# A minibinder on the helical face of an archaeal kinase

The starting design was a 64-residue minibinder against a serine/threonine protein kinase from unclassified Theionarchaea. All structures and outcomes described here were computed from models of the interface, not measured.

Target sequence, possibly one domain of the protein: MTPDIYDVLNYPQRKKNKELEHVFDNLGVELIPFGEKKIFGVPVLGKGWSSIVIYGMFRGKKAAVKIQRADSHRISLKREASFLRIVNEHEIGPVLYHEGENFLIMEYLEGIPIRETVIEKKHIISFFEQCNVLDLLKIDHSQIQGGKHLIVGEKCWIIDFEKAGYRTPRNVSSLISELFLKKTAFARELKARFCIDKDYLIAAIRQYKHCFDGKVILDALQW

Starting binder: MRRRPSPEELRVRRLVRAALREAFYTGDSRALEDKVRAIYDGTDDPHARRTARRLAEVLEEHLA

Predicted starting complex, target first:
Amino acid sequence: MTPDIYDVLNYPQRKKNKELEHVFDNLGVELIPFGEKKIFGVPVLGKGWSSIVIYGMFRGKKAAVKIQRADSHRISLKREASFLRIVNEHEIGPVLYHEGENFLIMEYLEGIPIRETVIEKKHIISFFEQCNVLDLLKIDHSQIQGGKHLIVGEKCWIIDFEKAGYRTPRNVSSLISELFLKKTAFARELKARFCIDKDYLIAAIRQYKHCFDGKVILDALQW
Amino acid sequence: MRRRPSPEELRVRRLVRAALREAFYTGDSRALEDKVRAIYDGTDDPHARRTARRLAEVLEEHLA
């Protein structure tokens, strides 16, 4: 029996969602079973605490369709959409194509999480510039740590703004700590490869939080 | 849901991006604020003005 992508729409419940199917049909969304995760045997792009992410086509463009889980609060997708509208104006995040009641249609990102690929200085600078813009906008992403929301491809994308908020931002400090200061094999390799002075970088981060000037960090990196 | 940005909106976004990138490398936050205000004053398009206005308001609060 062939897996049916439309059986995942009420995840974690195993049942059809005829209303959502109708909405997708009217919008011209085609869902496509594709990705490295599985729901009920169906390949999907992602499976998280609040939502699932399904590959598809939307008006001739490759898309990621983020659908609220049946057992989660809807406020997180509304929060994500509101922040995406702002940050997309600065070329940050996946482009938001459409906001539905319980779903988002976004740009599909052809890339790999930062910890799962070989990264170059240009990738680090790109994420650093983006995190600096978020800090200047007073938008705290809150999920930079761990690196799984940092996608490397032909561009560098920051994804998953569902827990973002207007508060004291920690985007640059979280990024720099993850890349160079954590006691992970990933951070140790980068620290060694780029010859990072830990003490200078820590002092620069402390200064940065008072001014949000990226040059303070760049000088500490000698870049 | 989202309408396609107008050419004026794209022009303003490009100017704001350039200003943010310059400040990132120079560390001159006052110059950034001045440039963002000039960008805001240089357009009558309400959508383009919103992008510049939001950044200007945050910078003014931050630099005050």
């Amino acid at each position: 029996m062939t897996p049916d992508i439309y059986d995942v729409l009420n995840y974690p419940q195993r049942k059809k969602n005829k209303e959502l199917e109708h909405v997708f049909d009217n919008l011209g969304v085609e869902l496509i079973p594709f990705g490295e995760k599985k729901i009920f045997g169906v390949p999907v792009l992602g499976k998280g605490w609040s939502s699932i992410v399904i590959y598809g086509m939307f008006r001739g463009k490759k898309a990621a369709v983020k659908i609220q889980r049946a057992d989660s609060h809807r406020i997180s997708l509304k929060r994500e959409a509101s922040f995406l509208r702002i940050v997309n104006e600065h070329e940050i995040g996946p482009v938001l194509y459409h906001e539905g009641e319980n779903f988002l249609i976004m740009e599909y990102l052809e890339g790999i999480p930062i910890r799962e690929t070989v990264i170059e200085k240009k990738h680090i600078i790109s994420f650093f510039e983006q995190c600096n813009v978020l800090d200047l906008l007073k938008i705290d992403h809150s999920q930079i740590q761990g690196g799984k929301h940092l996608i490397v491809g032909e561009k560098c994308w920051i994804i998953d703004f569902e827990k973002a908020g207007y508060r004291t931002p920690r985007n640059v400090s979280s990024l720099i700590s993850e890349l160079f200061l954590k006691k992970t094999a990933f951070a140790r390799e980068l620290k060694a490869r780029f010859c990072i002075d830990k003490d200078y970088l820590i002092a620069a981060i402390r200064q940065y939080k008072h001014c949000f000037d990226g040059k303070v960090i760049l000088d500490a990196l000698q870049w | 849901m989202r309408r396609r940005p107008s050419p004026e909106e794209l022009r303003v976004r490009r100017l704001v991006r350039a200003a943010l990138r310059e400040a990132f490398y120079t560390g001159d936050s006052r110059a950034l604020e001045d440039k963002v205000r000039a960008i805001y004053d240089g357009t009558d398009d309400p959508h383009a003005r919103r992008t510049a206005r939001r950044l200007a308001e945050v910078l003014e609060e931050h630099l005050a």

The binder laid three helices against a largely helical surface. From its first helix, Arg13, Arg17 and Arg21 met the target's Glu89, Glu91 and Glu129, while Phe24 nestled among target Phe128, Glu129, Asn132, Gly214 and Leu218. The second helix reached target Asp213, the third ran from target Ile86 to Lys138, and the N-terminal tail lay beside a target strand.

## The N-terminal tail and the first helix

The first candidate, R2H, was superior to the start by the score. Binder Arg2 had rested against target Arg85, whereas histidine lay against Tyr97, perhaps relieving repulsion between like charges. The replacement was carried forward.

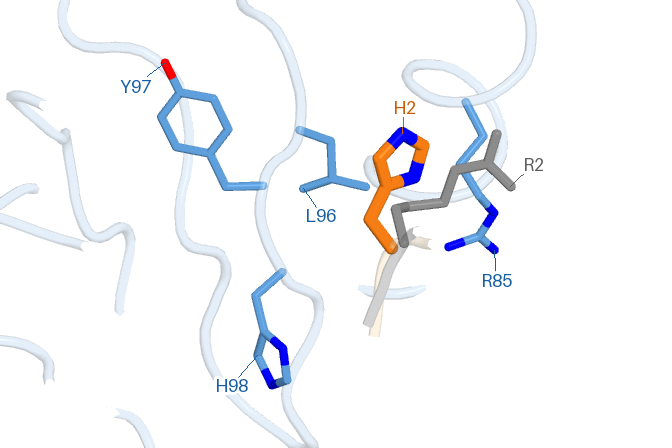
R2H near target Arg85 and Tyr97, with the old side chain gray, the new one orange and target residues blue. Dashes in these pictures mark polar contacts in a single prediction; a bond that most other predictions lack is treated as absent in the text.

H2V with R17L was predicted to be severely damaging. The binder could no longer be placed reliably. Leucine cannot reproduce the salt bridge from Arg17 to target Glu91, a plausible cause, although this pair did not separate the two replacements.

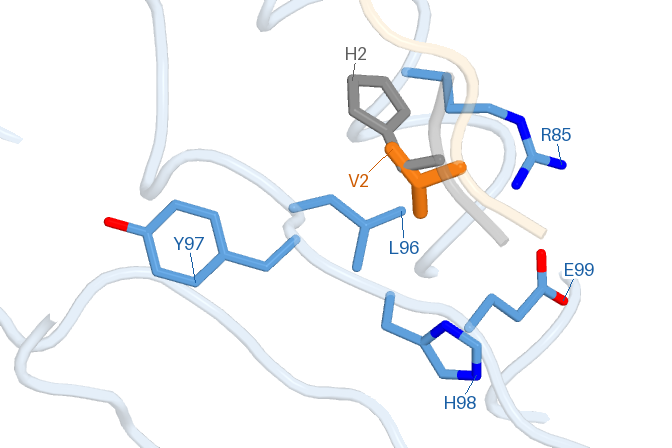
H2V, overlaid on the earlier pose, near target Leu96, Tyr97 and His98.

R13T with F24D greatly underperformed in silico, giving no dependable binding arrangement. Threonine shortened the side chain that had reached target Glu89, and aspartate introduced a charge where a ring had covered target Phe128 and Leu218. Either could have contributed.

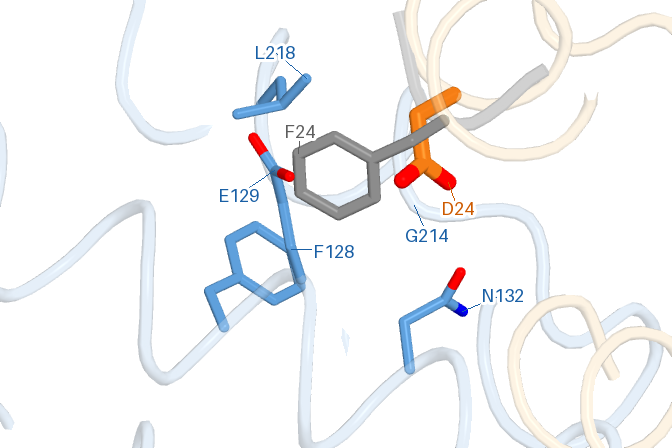
F24D, overlaid on the earlier pose, among target Phe128, Glu129 and Leu218.

A candidate combining F24L and V58E was far inferior by the score. Leucine preserved hydrophobicity, and glutamate might in principle have paired with target Lys138, which Val58 had touched. With no trustworthy model of the complex, contacts could not explain the result.

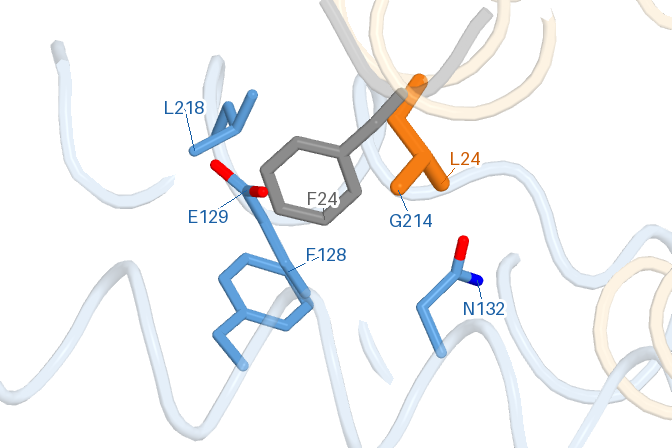
F24L, overlaid on the earlier pose, among target Phe128, Asn132 and Leu218.

Together, R17D and A23K were predicted to be strongly damaging. Where Ala23 had only grazed target Asp213, lysine formed a salt bridge with it and a hydrogen bond to the Phe212 backbone. Aspartate at binder position 17, however, lost the bridge to target Glu91, which probably outweighed those gains.

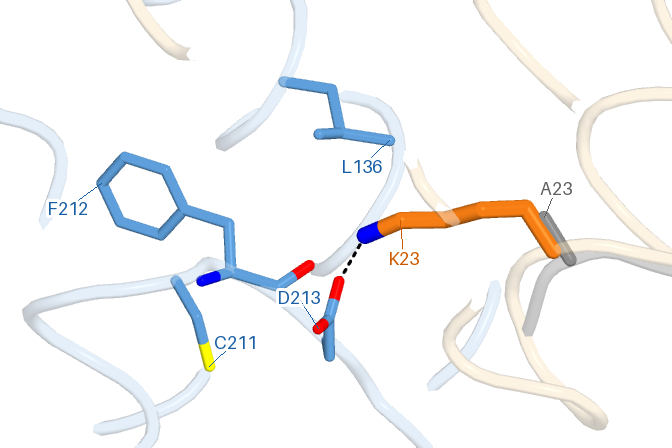
A23K beside target Phe212 and Asp213.

R21I underperformed the best design so far in silico. Arginine had formed a salt bridge with target Glu129, while isoleucine found no lasting partner. Binder His2 gained a contact with target His98, but this apparently did not make up for the missing charge pair.

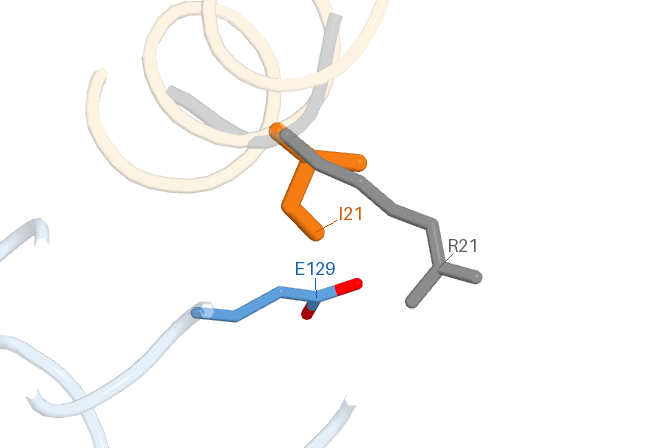
R21I opposite target Glu129.

The pairing of R13S and F24H was markedly inferior by the score, and the binder's placement became uncertain. Serine probably could not reach target Glu89, and histidine offered a smaller, more polar ring to the site around target Phe128. The best design so far still carried only R2H.

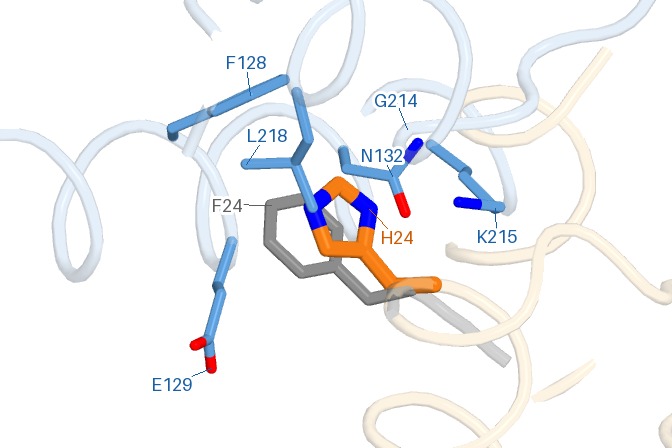
F24H, overlaid on the earlier pose, near target Phe128, Lys215 and Leu218.

## The target strand and the Leu136–Leu137 patch

H2V with V58A was predicted to be highly advantageous, and both were kept. Where histidine had simply leaned on target Tyr97, valine contacted Leu96 as well and made a backbone hydrogen bond with Tyr97, consistent with its preference for extended conformations. Ala58 touched target Leu137 in addition to Lys138. Its small size may have let the third helix settle, since binder Leu55 now reached target Leu137 and binder His62 bonded to the backbone of target Asp135. Neither replacement could be credited alone, but valine's presence here pointed to R17L as the earlier liability.

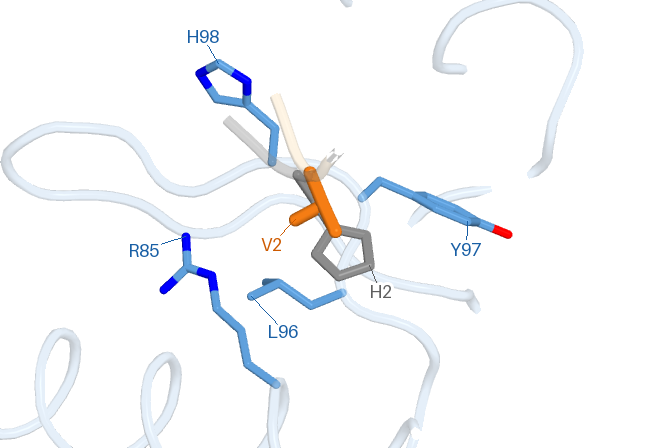
H2V alongside target Leu96, Tyr97 and His98.

Adding S29L and E57K gave a candidate that outperformed in silico and became the best design so far. Ser29 had only brushed target Cys211, whereas leucine lay against hydrophobic Leu136. Position 57 made no steady contact before or after, so leucine seemed the likelier contributor, though a charge effect remained possible. The gain came despite the loss of a backbone hydrogen bond between binder Phe24 and target Lys215.

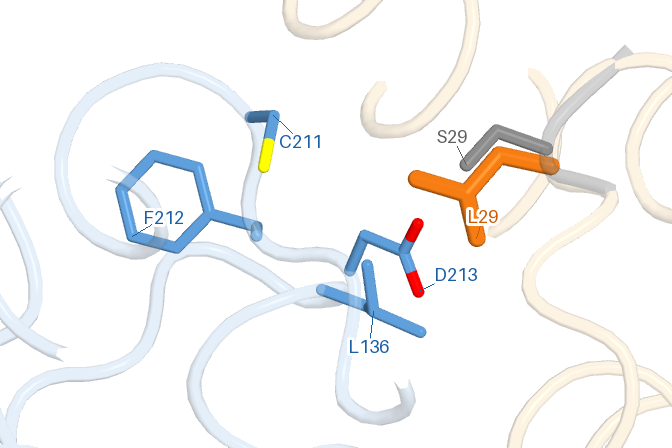
S29L near target Leu136 and Cys211.

## The site around target Phe128

F24V on its own was inferior by the score. Valine still touched target Phe128 and Leu218 and restored the backbone bond to Lys215, but gave up Glu129, Asn132 and Gly214. Binder Ala58 also lost its contacts. The smaller side chain apparently filled too little of the site.

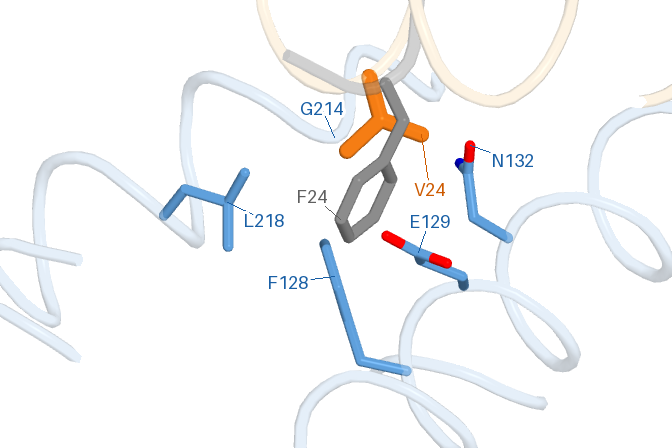
F24V among target Phe128, Asn132 and Leu218.

F24H, also made alone, was predicted to be severely damaging. Phenylalanine's broad contact gave way to a complex that could not be modelled with confidence. An aromatic ring thus seemed insufficient without phenylalanine's size and nonpolar character.

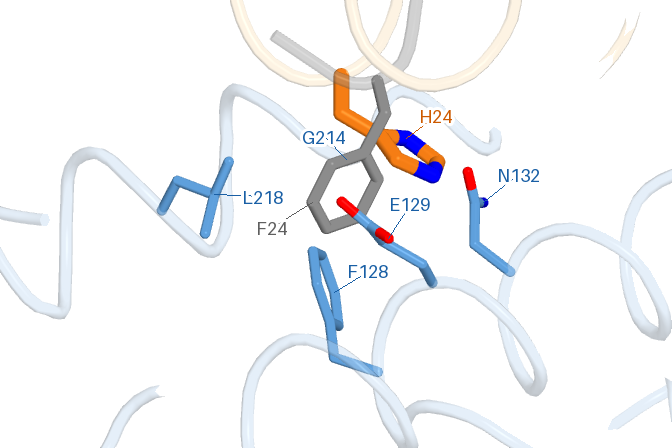
F24H among target Phe128, Gly214 and Leu218.

## The third helix and its neighbors

R17H with R54W underperformed by a wide margin in silico. His17 scarcely reached target Glu91. Trp54 lay against target Ile86 and Tyr166 but lacked arginine's contact with Leu137 and its salt bridge to Glu89. The tail's backbone bond to target Tyr97 also disappeared. Aromatic packing seemed a poor exchange for the lost charge pairs, though the blame could not be divided.

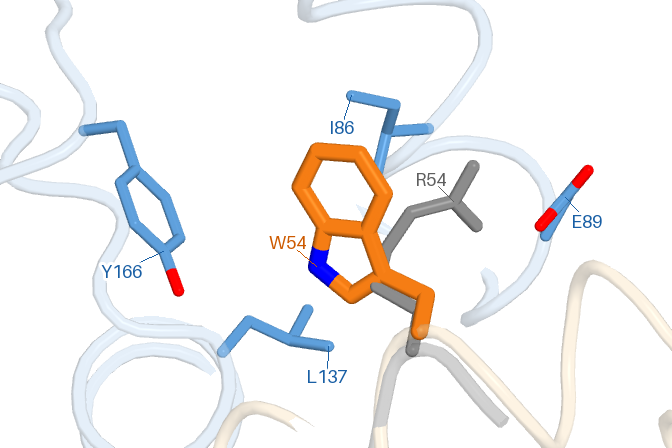
R54W near target Ile86, Glu89 and Tyr166.

By the score, R17K with L55Y was far inferior. Lysine kept the salt bridge to target Glu91, and tyrosine extended beyond Leu137 to touch target Val133 and hydrogen-bond with His90. Yet binder Leu20 lost its contact with Val133, and the tail lost its bond to Tyr97. The bulky ring may have displaced existing packing, although a cost from the shorter lysine could not be excluded.

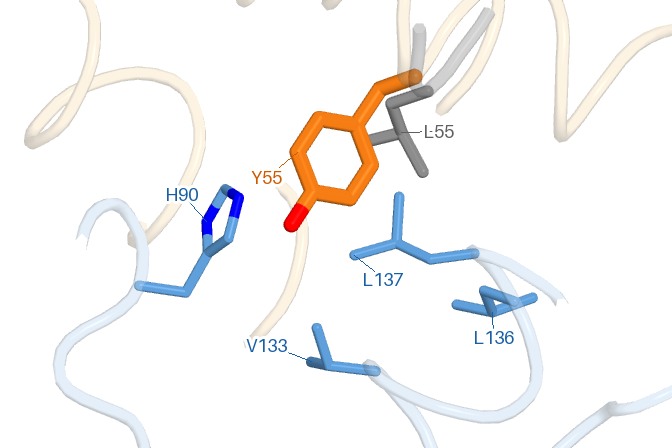
L55Y beside target His90, Val133 and Leu137.

L15M with H62Q was predicted to be tolerated, making little difference, and was not retained. Position 15 stayed clear of the target. Glutamine exchanged histidine's hydrogen bonds to the backbone of target Asp135 and Leu136 for bonds to Lys138 and the His210 backbone, while binder Glu61 lost its salt bridge to Lys138. Gains and losses appeared to balance.

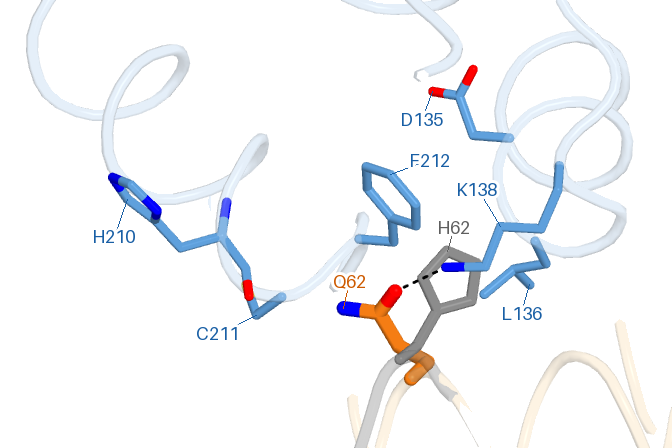
H62Q near target Asp135, Lys138, His210 and Phe212.

## Around target Glu89, His90 and Leu136

V16H with L32Y was predicted to be very damaging, leaving no reliable placement. The original side chains had only skimmed target His90 and Leu136, respectively, so lost contacts explained little. Larger, more polar residues may have disturbed the packing of the binder's own helices.

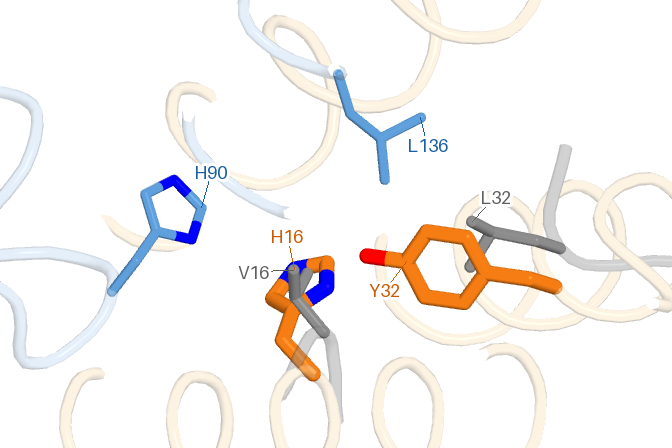
V16H and L32Y near target His90 and Leu136.

R13K underperformed in silico. Lysine kept the positive charge and the contact with target Glu89, and the only contact lost was a distant one, between binder Val2 and target Leu96. Local contacts did not explain the preference for arginine.

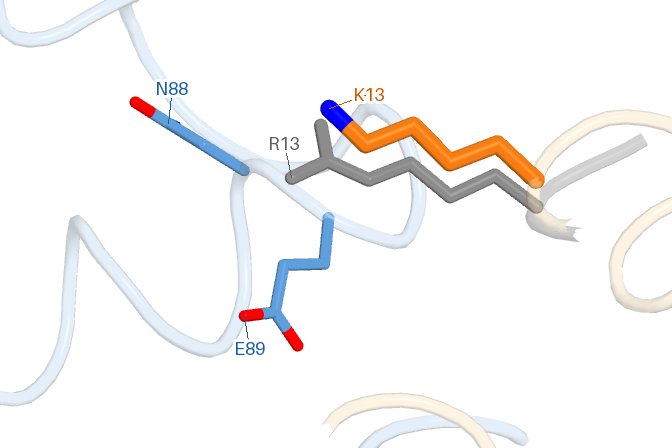
R13K beside target Asn88 and Glu89.

A58P was about level by the score and was not adopted. Like alanine, proline touched target Leu137 and Lys138. Nearby, binder Leu55 gained target Leu136, while binder Arg54 lost Leu137 and binder His62 traded its hydrogen bonds for contact with target Cys211. These shifts seemed to cancel, despite proline's tendency to disrupt helices.

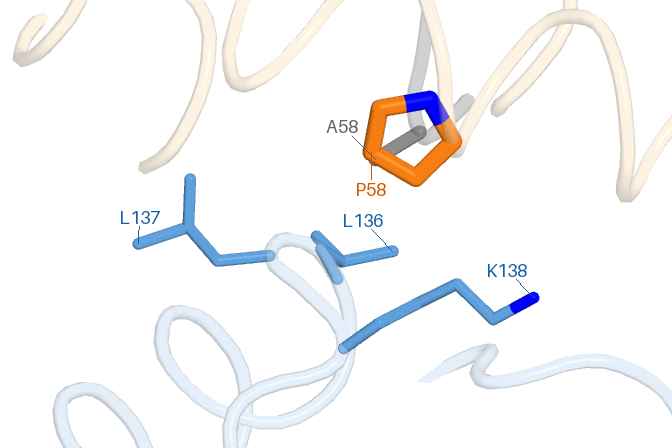
A58P against target Leu137 and Lys138.

## The interface as a whole

The best design overall carried R2V, S29L, E57K and V58A. It was far superior to the start by the score, and its interface was predicted with confidence.

Final binder: MVRRPSPEELRVRRLVRAALREAFYTGDLRALEDKVRAIYDGTDDPHARRTARRLAKALEEHLA

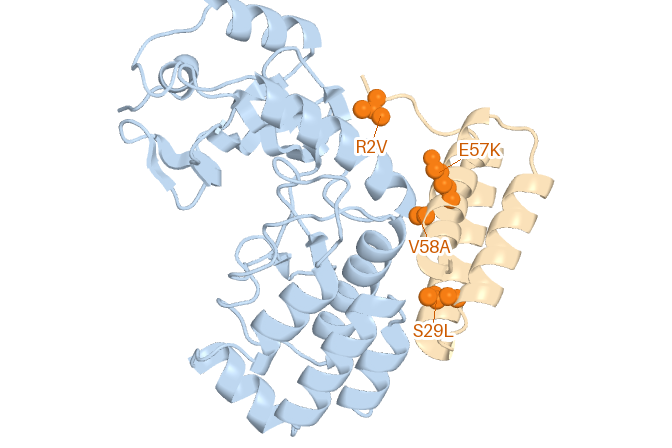
The final complex, with the target pale blue, the binder pale orange and side chains that differ from the start as orange spheres.

The predictions favored phenylalanine at binder position 24, covering the site between target Phe128 and Leu218, and arginines at positions 13, 17, 21 and 54, facing the target's glutamates. Single replacements supported the choices at 13, 21 and 24, while those at 17 and 54 rested on pairs. Paired replacements also favored valine at 2 against the target strand, leucine at 29 on target Leu136, and a compact residue at 58 beside target Leu137. Position 62 accepted hydrogen bonding from either histidine or glutamine.

The models disfavored a smaller or polar residue at binder position 24, the loss of salt bridges to the target's glutamates and, less certainly, added bulk at positions 16, 32 and 55.